The target is a Clp R domain-containing protein from Streptomycetaceae.

Target sequence: MSESSTAPRLKPVLGLARIEAERRGDRRIGTDHLLLALMHFPKEPPARALGATLAEGRSAMDAMDRDALRAIGVHLDMPLAPPPTRGNRRLPLNSSARSAVGESKRFADREGKGRRIEPRHLLLALLTARHPDPAADLLSALSLDPDGVRQRLAAT

Starting minibinder: MREFLDLIGSMSDEEYKVLMERLTRFLTRLGYSEKASEEYREKYEKLYKEIEEAMERLKKEYEKR

All structures and binding changes described here are computed predictions, not laboratory measurements.

## Variant 1: T28Q/I51L

In the starting design, the first reference, binder T28 on helix 2 grazes target G25, and I51 on helix 3 rests against target L69 and V74. Once T28Q/I51L is introduced, the predicted interaction is essentially unaltered, so the reference stays. Q28 reaches target R27, while L51 keeps only target L69. The small gain and loss may cancel, or neither may matter much.

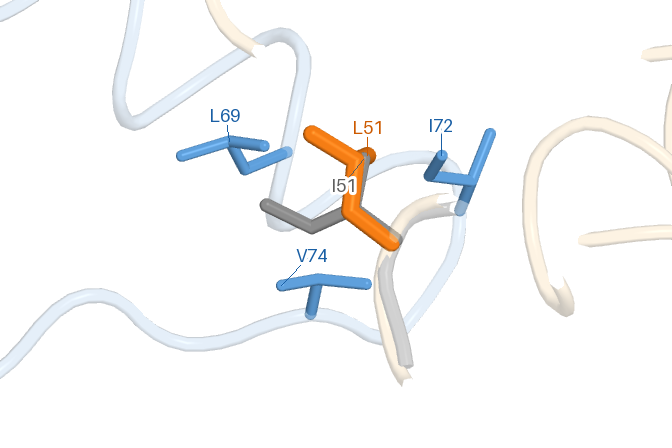
I51L beside target L69, I72 and V74, with the old side chain gray, the new one orange and target residues blue. Dashes in these pictures mark polar contacts in a single prediction; the description keeps to bonds found in a majority of the models.

## Variant 2: L23F/Y44F/E50V/I51M

Binder L23 on helix 2 contacts target A68, L69 and I72. On helix 3, E50 and I51 share target V74, and Y44 lies against target M78 and L80 while hydrogen-bonding to the P79 backbone. The variant is predicted to bind far worse and is dropped. No reliable binding arrangement emerges, so crowding by F23 and loss of the Y44 hydroxyl are only possible causes.

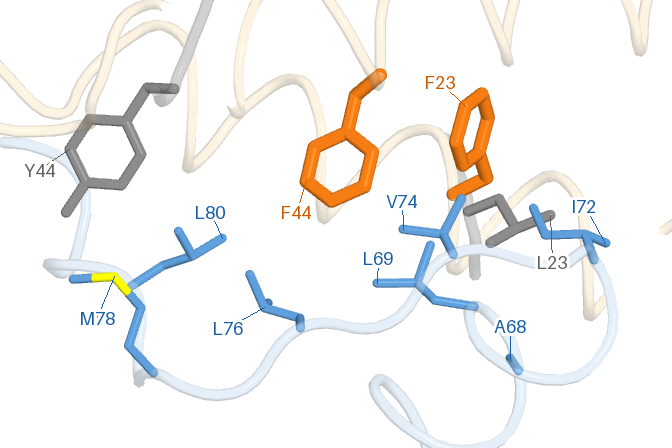
L23F and Y44F with target A68, L69, I72, M78 and L80.

## Variant 3: F26T/R29E

On helix 2, binder F26 spans target D65, L69, L76 and L80, and R29 forms a salt bridge with target D65. Carrying F26T/R29E, the binder is expected to be weaker than the reference, which stands. T26 reaches only target L69, and E29 puts a negative charge beside target D65. Lost packing and repulsion could both contribute.

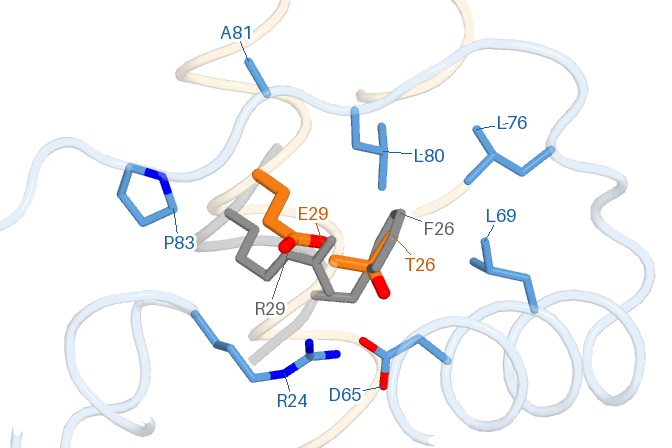
R29E and F26T near target R24, D65, L69, L76 and L80.

## Variant 4: F4I/S33W/K43M/A54I

Binder F4 (helix 1) and A54 (helix 3) touch target I72, K43 touches target M78, and S33 hydrogen-bonds to the target's A81 backbone. With these replacements, the modelled binder holds less firmly, and none is kept. W33, M43 and I54 retain their partners, but I4 loses steady contact, and binder L7, L23 and E50 each lose a contact. Packing around target I72 may have loosened.

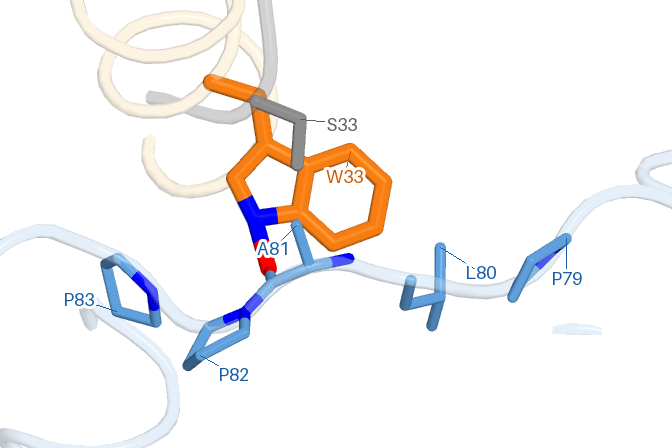
S33W beside target P79 to P83.

## Variant 5: L19F/R25M

On helix 2, binder L19 touches target A68, and R25 forms salt bridges with target D26 and D32, close to the like-charged R24. Once both are replaced, predicted binding holds about level, and the reference remains. F19 covers target A68, A71 and I72, while M25 touches target D26 without the bridges. Broader packing may offset the lost charge pairing.

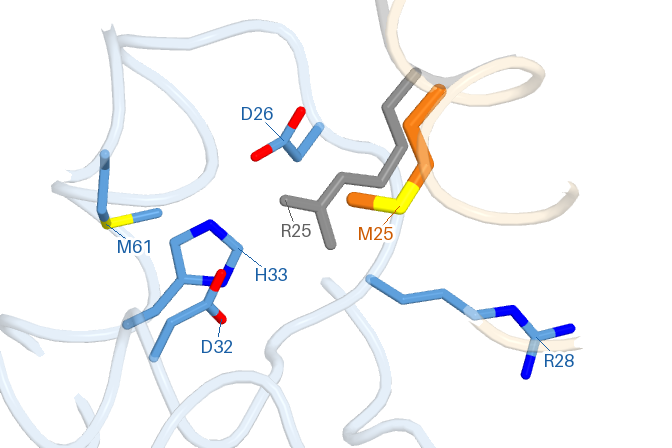
R25M near target D26, D32 and H33.

## Variant 6: L19K/F26Q

Binder L19 sits on target A68, and F26 fills the patch formed by target L69, L76 and L80. The L19K/F26Q variant is computed to bind far worse and is discarded. K19 merely brushes target A71, and Q26 hydrogen-bonds to target D65 but loses L76 and L80. Polar side chains seem a poor exchange on these largely nonpolar surfaces.

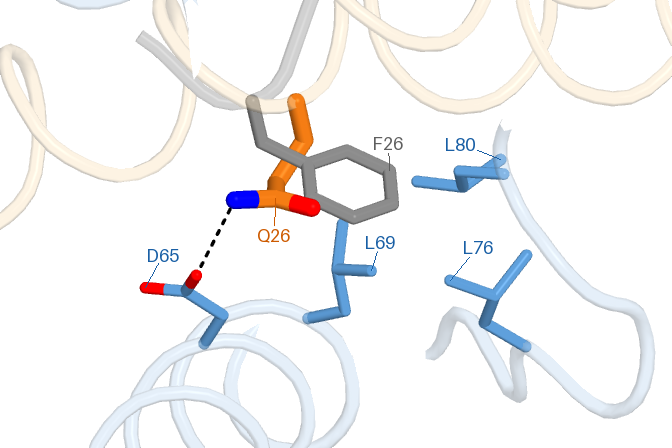
F26Q with target D65, L69, L76 and L80.

## Variant 7: L19Y/I51T

Binder L19 meets target A68, and I51 meets target L69 and V74. Carrying L19Y/I51T, the binder is predicted to be weaker, so the reference stays. Y19 touches target I72 and hydrogen-bonds to the A68 backbone, while T51 only skims its partners. Binder L7, L23 and F26 each lose a contact, suggesting that the pair disturbs neighbouring packing.

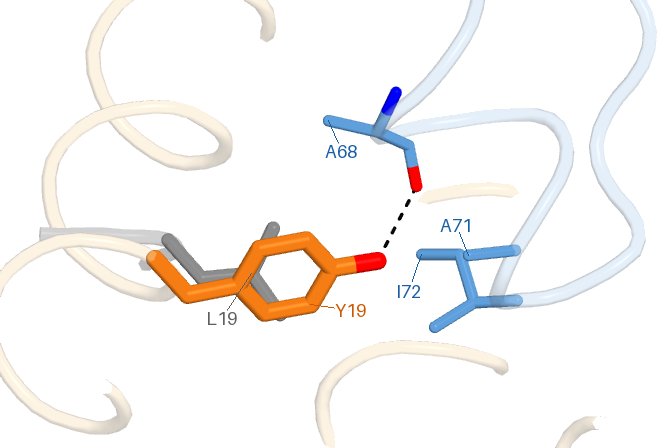
L19Y against target A68, A71 and I72.

## Variant 8: F4V/R22K/F26I/T28R

Binder R22 on helix 2 lies across target M64 and A68 and pairs with D65. Binder F4 touches target I72, F26 covers the leucine patch, and T28 grazes target G25. With all four replaced, the modelled binder holds about as firmly, leaving the reference in place. V4 and K22 make only faint contact, I26 keeps target D65 and L69, and R28 meets target R27. New contacts from binder L30 and Y40 to target L80 and M78, respectively, may compensate.

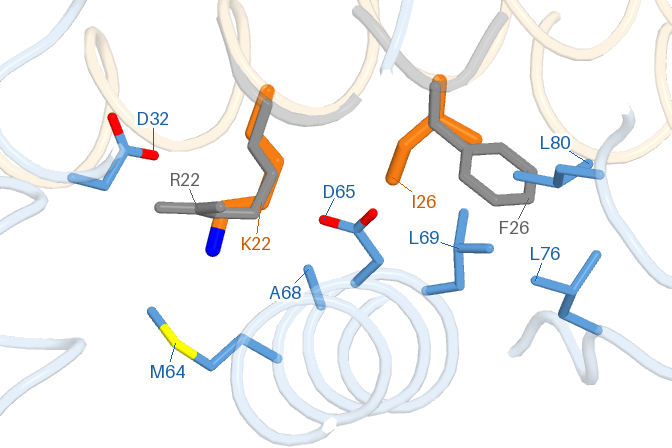
R22K and F26I near target M64, D65, A68 and L69.

## Variant 9: L7A/F26W

Binder L7 on helix 1 touches target A71, and F26 occupies the leucine patch. Once L7A/F26W is introduced, the computed interaction stays much the same, and neither replacement is adopted. A7 has no lasting contact, but W26 keeps all the ring's partners and hydrogen-bonds to the target's D65 backbone. The patch appears to accept a larger aromatic.

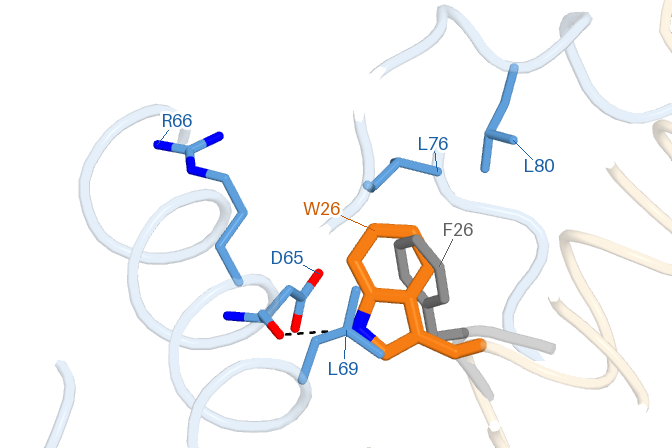
F26W with target D65, L69, L76 and L80.

## Variant 10: L7I/E21R/F26I/E50T

Binder L7 contacts target A71, E21 on helix 2 brushes target N94, F26 covers the leucines, and E50 meets target V74. This variant is expected to bind worse and is set aside. I26 misses target L76 and L80, and the other new residues make only marginal contacts. The binder shifts, and its E15 leaves target H131 and P132. Since variant 8 tolerates F26I, the combined losses are a likelier cause than that replacement alone.

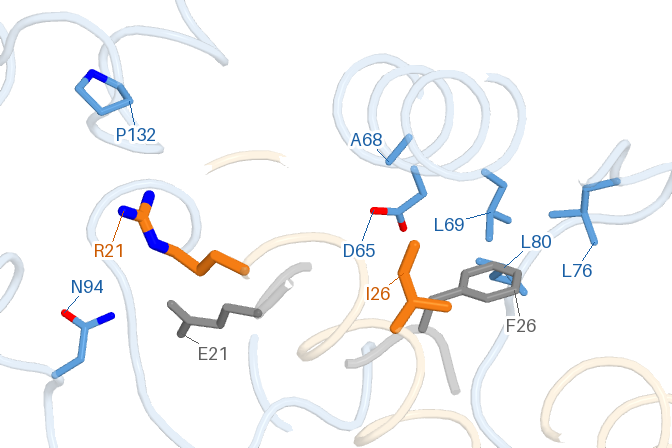
F26I and E21R with target D65, L69, N94 and P132.

## Variant 11: L19F/Y32K

Binder L19 touches target A68, and Y32, late in helix 2, touches target G25. Carrying L19F/Y32K, the binder is predicted to be stronger and becomes the reference. F19 adds target A71 and I72, K32 hydrogen-bonds to the target's G25 backbone and reaches P83, and binder R29 gains a salt bridge to target D62. Unlike in variant 5, the wider packing comes with R25 intact, which may help, though neither replacement is tested alone.

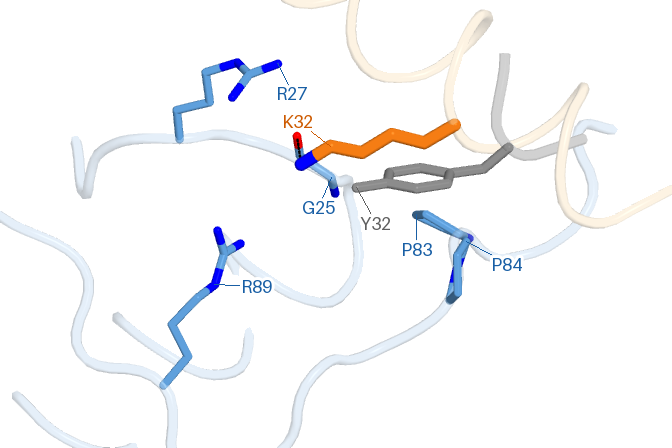
Y32K near target G25, R27 and P83.

## Variant 12: F26D/T28S/R29A/L47I

In the new reference, binder F26 covers the leucines, T28 touches target R27, R29 pairs with target D62 and D65, and L47 on helix 3 meets target M78. With these replacements, the modelled hold is far weaker, and the reference stands. D26 of the binder faces the like-charged target D65, A29 cannot form salt bridges, S28 loses contact, and I47 moves to target V74. Trading attraction for repulsion probably explains much of the drop.

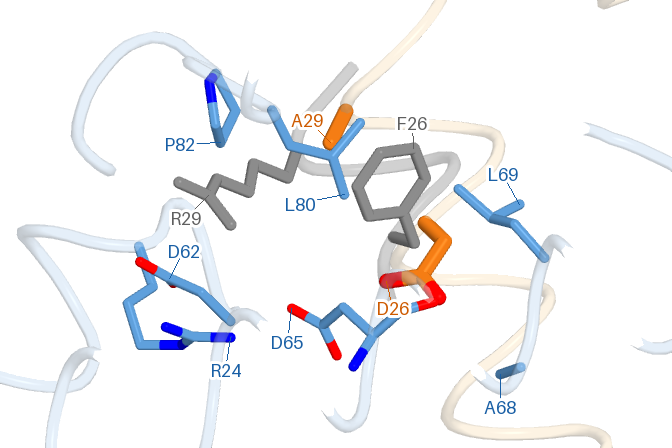
F26D and R29A near target D62, D65, L69 and L80.

## Variant 13: R22L/R25S/L47M/L58Q

Binder R22 pairs with target D65, and R25 with target D26 and D32. On helix 3, L47 touches target M78 and L58 grazes target I72. Once all four are replaced, the predicted interaction weakens sharply, and the variant is dropped. The binder cannot be placed with confidence, but removing both arginines plausibly leaves the acidic surface poorly matched.

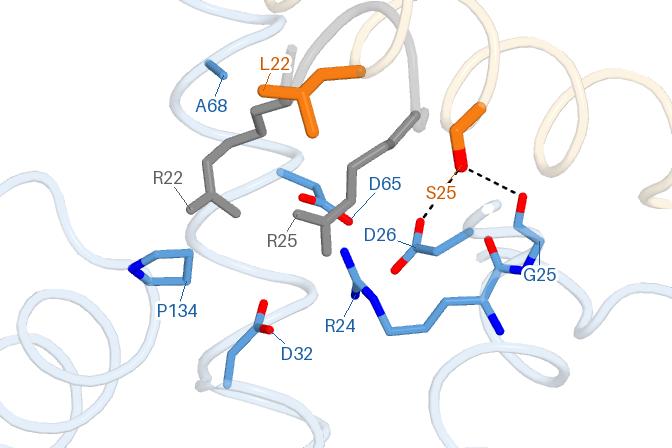
R25S and R22L with target D26, D32, D65 and A68.

## Variant 14: R22K/R25K/Y40M/L58N

Binder R22 and R25 make those same salt bridges, loop residue Y40 brushes target M78 and P79, and L58 skims target I72. The variant is computed to bind far worse and is not kept. Neither lysine forms a bridge, M40 loses contact, N58 touches target I72, and binder Y44 loses its bond to target P79. Charge alone may not substitute for arginine's reach and branched tip at both positions, although variant 8 tolerates R22K.

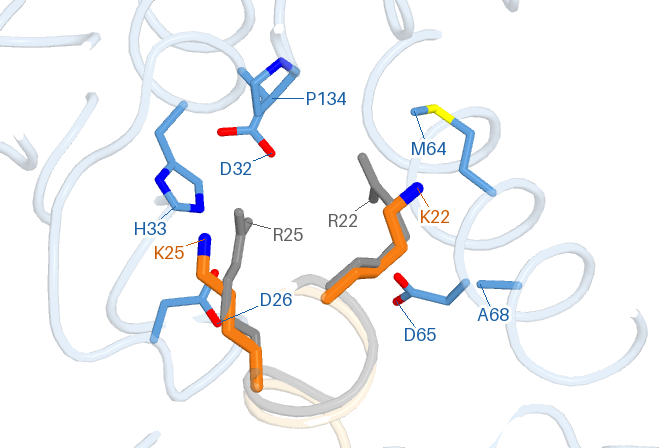
R22K and R25K near target D26, D32, M64 and D65.

## Variant 15: F26R/K32L/Y44R/L47M

Binder F26 covers the leucines, and L47 meets target M78. Binder K32 hydrogen-bonds to the target backbone at G25, as Y44 does at P79 and A81. Carrying these replacements, the binder is expected to be far weaker than the reference, which remains. R26 pairs with target D26 and D65 but abandons L76 and L80. L32 and R44 lack the backbone bonds, and M47 turns to target V74 and L76. New salt bridges apparently cannot repay these losses.

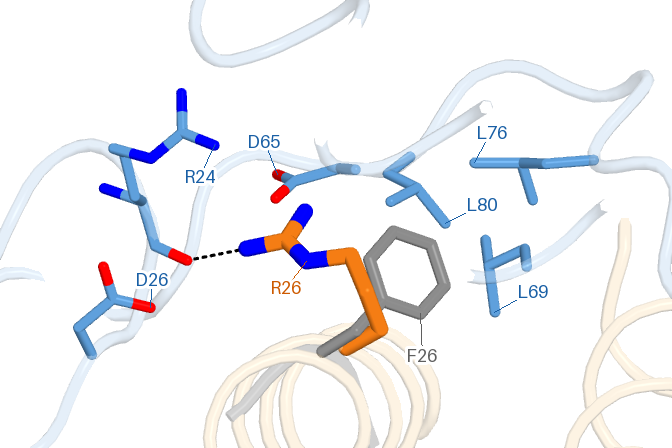
F26R with target R24, D26, D65, L69, L76 and L80.

## Variant 16: F26L/L47F

Binder F26 spans the leucine patch, and L47 rests on target M78. With F26L/L47F, the modelled binder holds less firmly, so the reference stays. L26 loses target L76 and L80, while F47 spreads over target V74, H75, L76 and M78. That extra coverage may not make up for the missing ring at position 26 and a lost bridge from binder R29 to target D62.

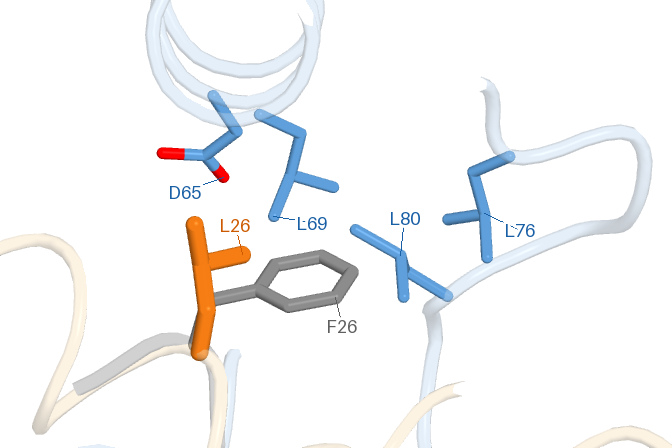
F26L beside target D65, L69, L76 and L80.

## Variant 17: L30F/S33V/Y44F/L58M

Binder L30 on helix 2 grazes target L80, and L58 grazes target I72. Binder S33 and Y44 hydrogen-bond to the target's A81 backbone, Y44 also to P79. Once they are replaced, the computed interaction weakens greatly, and the variant is discarded. F30 and F44 reach target P82, V33 loses contact, and M58 stays marginal. Without the two hydroxyls, the binder probably loses its anchoring on this loop, though the bulk of F30 could also contribute.

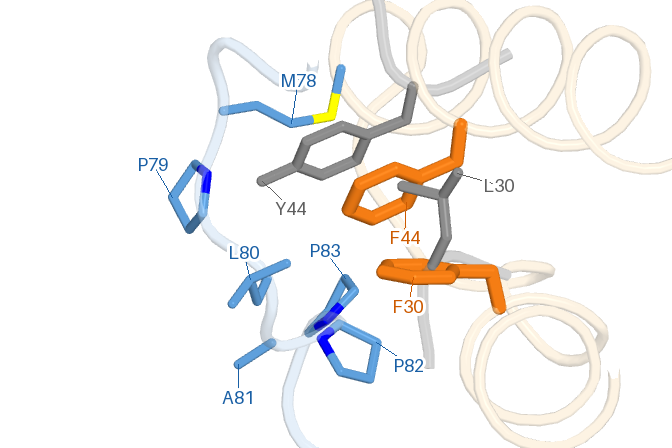
Y44F and L30F along target M78 to P83.

## Variant 18: T28R/S37D/Y40N/I51T

Binder T28 touches target R27, and I51 touches target L69 and V74. In the binder's loop, S37 brushes target A81, and Y40 target M78 and P79. This variant is predicted to bind better and becomes the reference. D37 settles against target A81 and binder L30 against target L80, which may help. Yet R28 lies beside the like-charged target R27, N40 makes no lasting contact, T51 loses target V74, and Y44 loses its bond to target P79. The contacts do not clearly explain the gain.

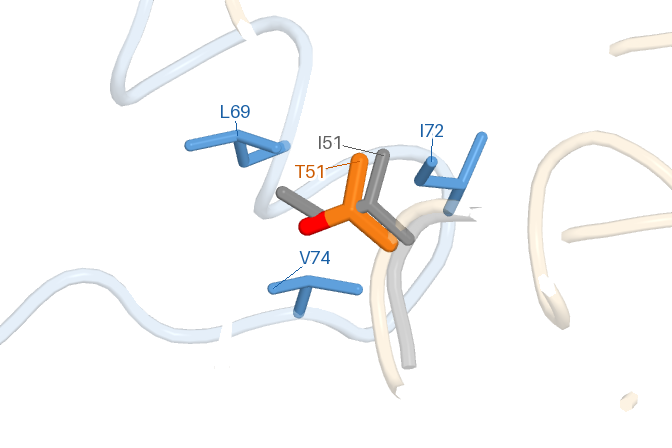
I51T near target L69, I72 and V74.

## The resulting design and what the target favors

The best design by prediction is variant 18, which carries L19F/T28R/Y32K/S37D/Y40N/I51T relative to the start and has a confidently modelled interface.

Final sequence: MREFLDLIGSMSDEEYKVFMERLTRFLRRLGKSEKADEENREKYEKLYKETEEAMERLKKEYEKR

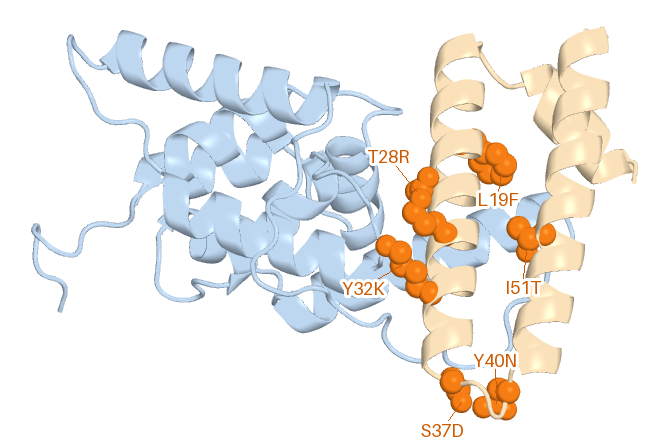
The whole final complex, with the target pale blue, the binder pale orange and side chains that differ from the start as orange spheres.

Every variant combines replacements, so preferences at single positions are inferences. The predictions favor an interface carried by binder helix 2, with phenylalanine at 19 over target A68 and I72, and phenylalanine or tryptophan at 26 over target L69, L76 and L80. They favor arginines at binder 22, 25 and 29 facing target D26, D32, D62 and D65. They also favor hydrogen bonds to the target's loop backbone, from binder K32 to target G25 and from binder S33 and Y44 to target A81. Binder positions 28 and 51 appear more permissive.

The predictions argue against polar or charged residues at binder 26, and smaller aliphatic ones there at best break even. Every variant that replaces R29, replaces Y44, or replaces R22 and R25 together is predicted to bind more weakly, even where it gains contacts elsewhere.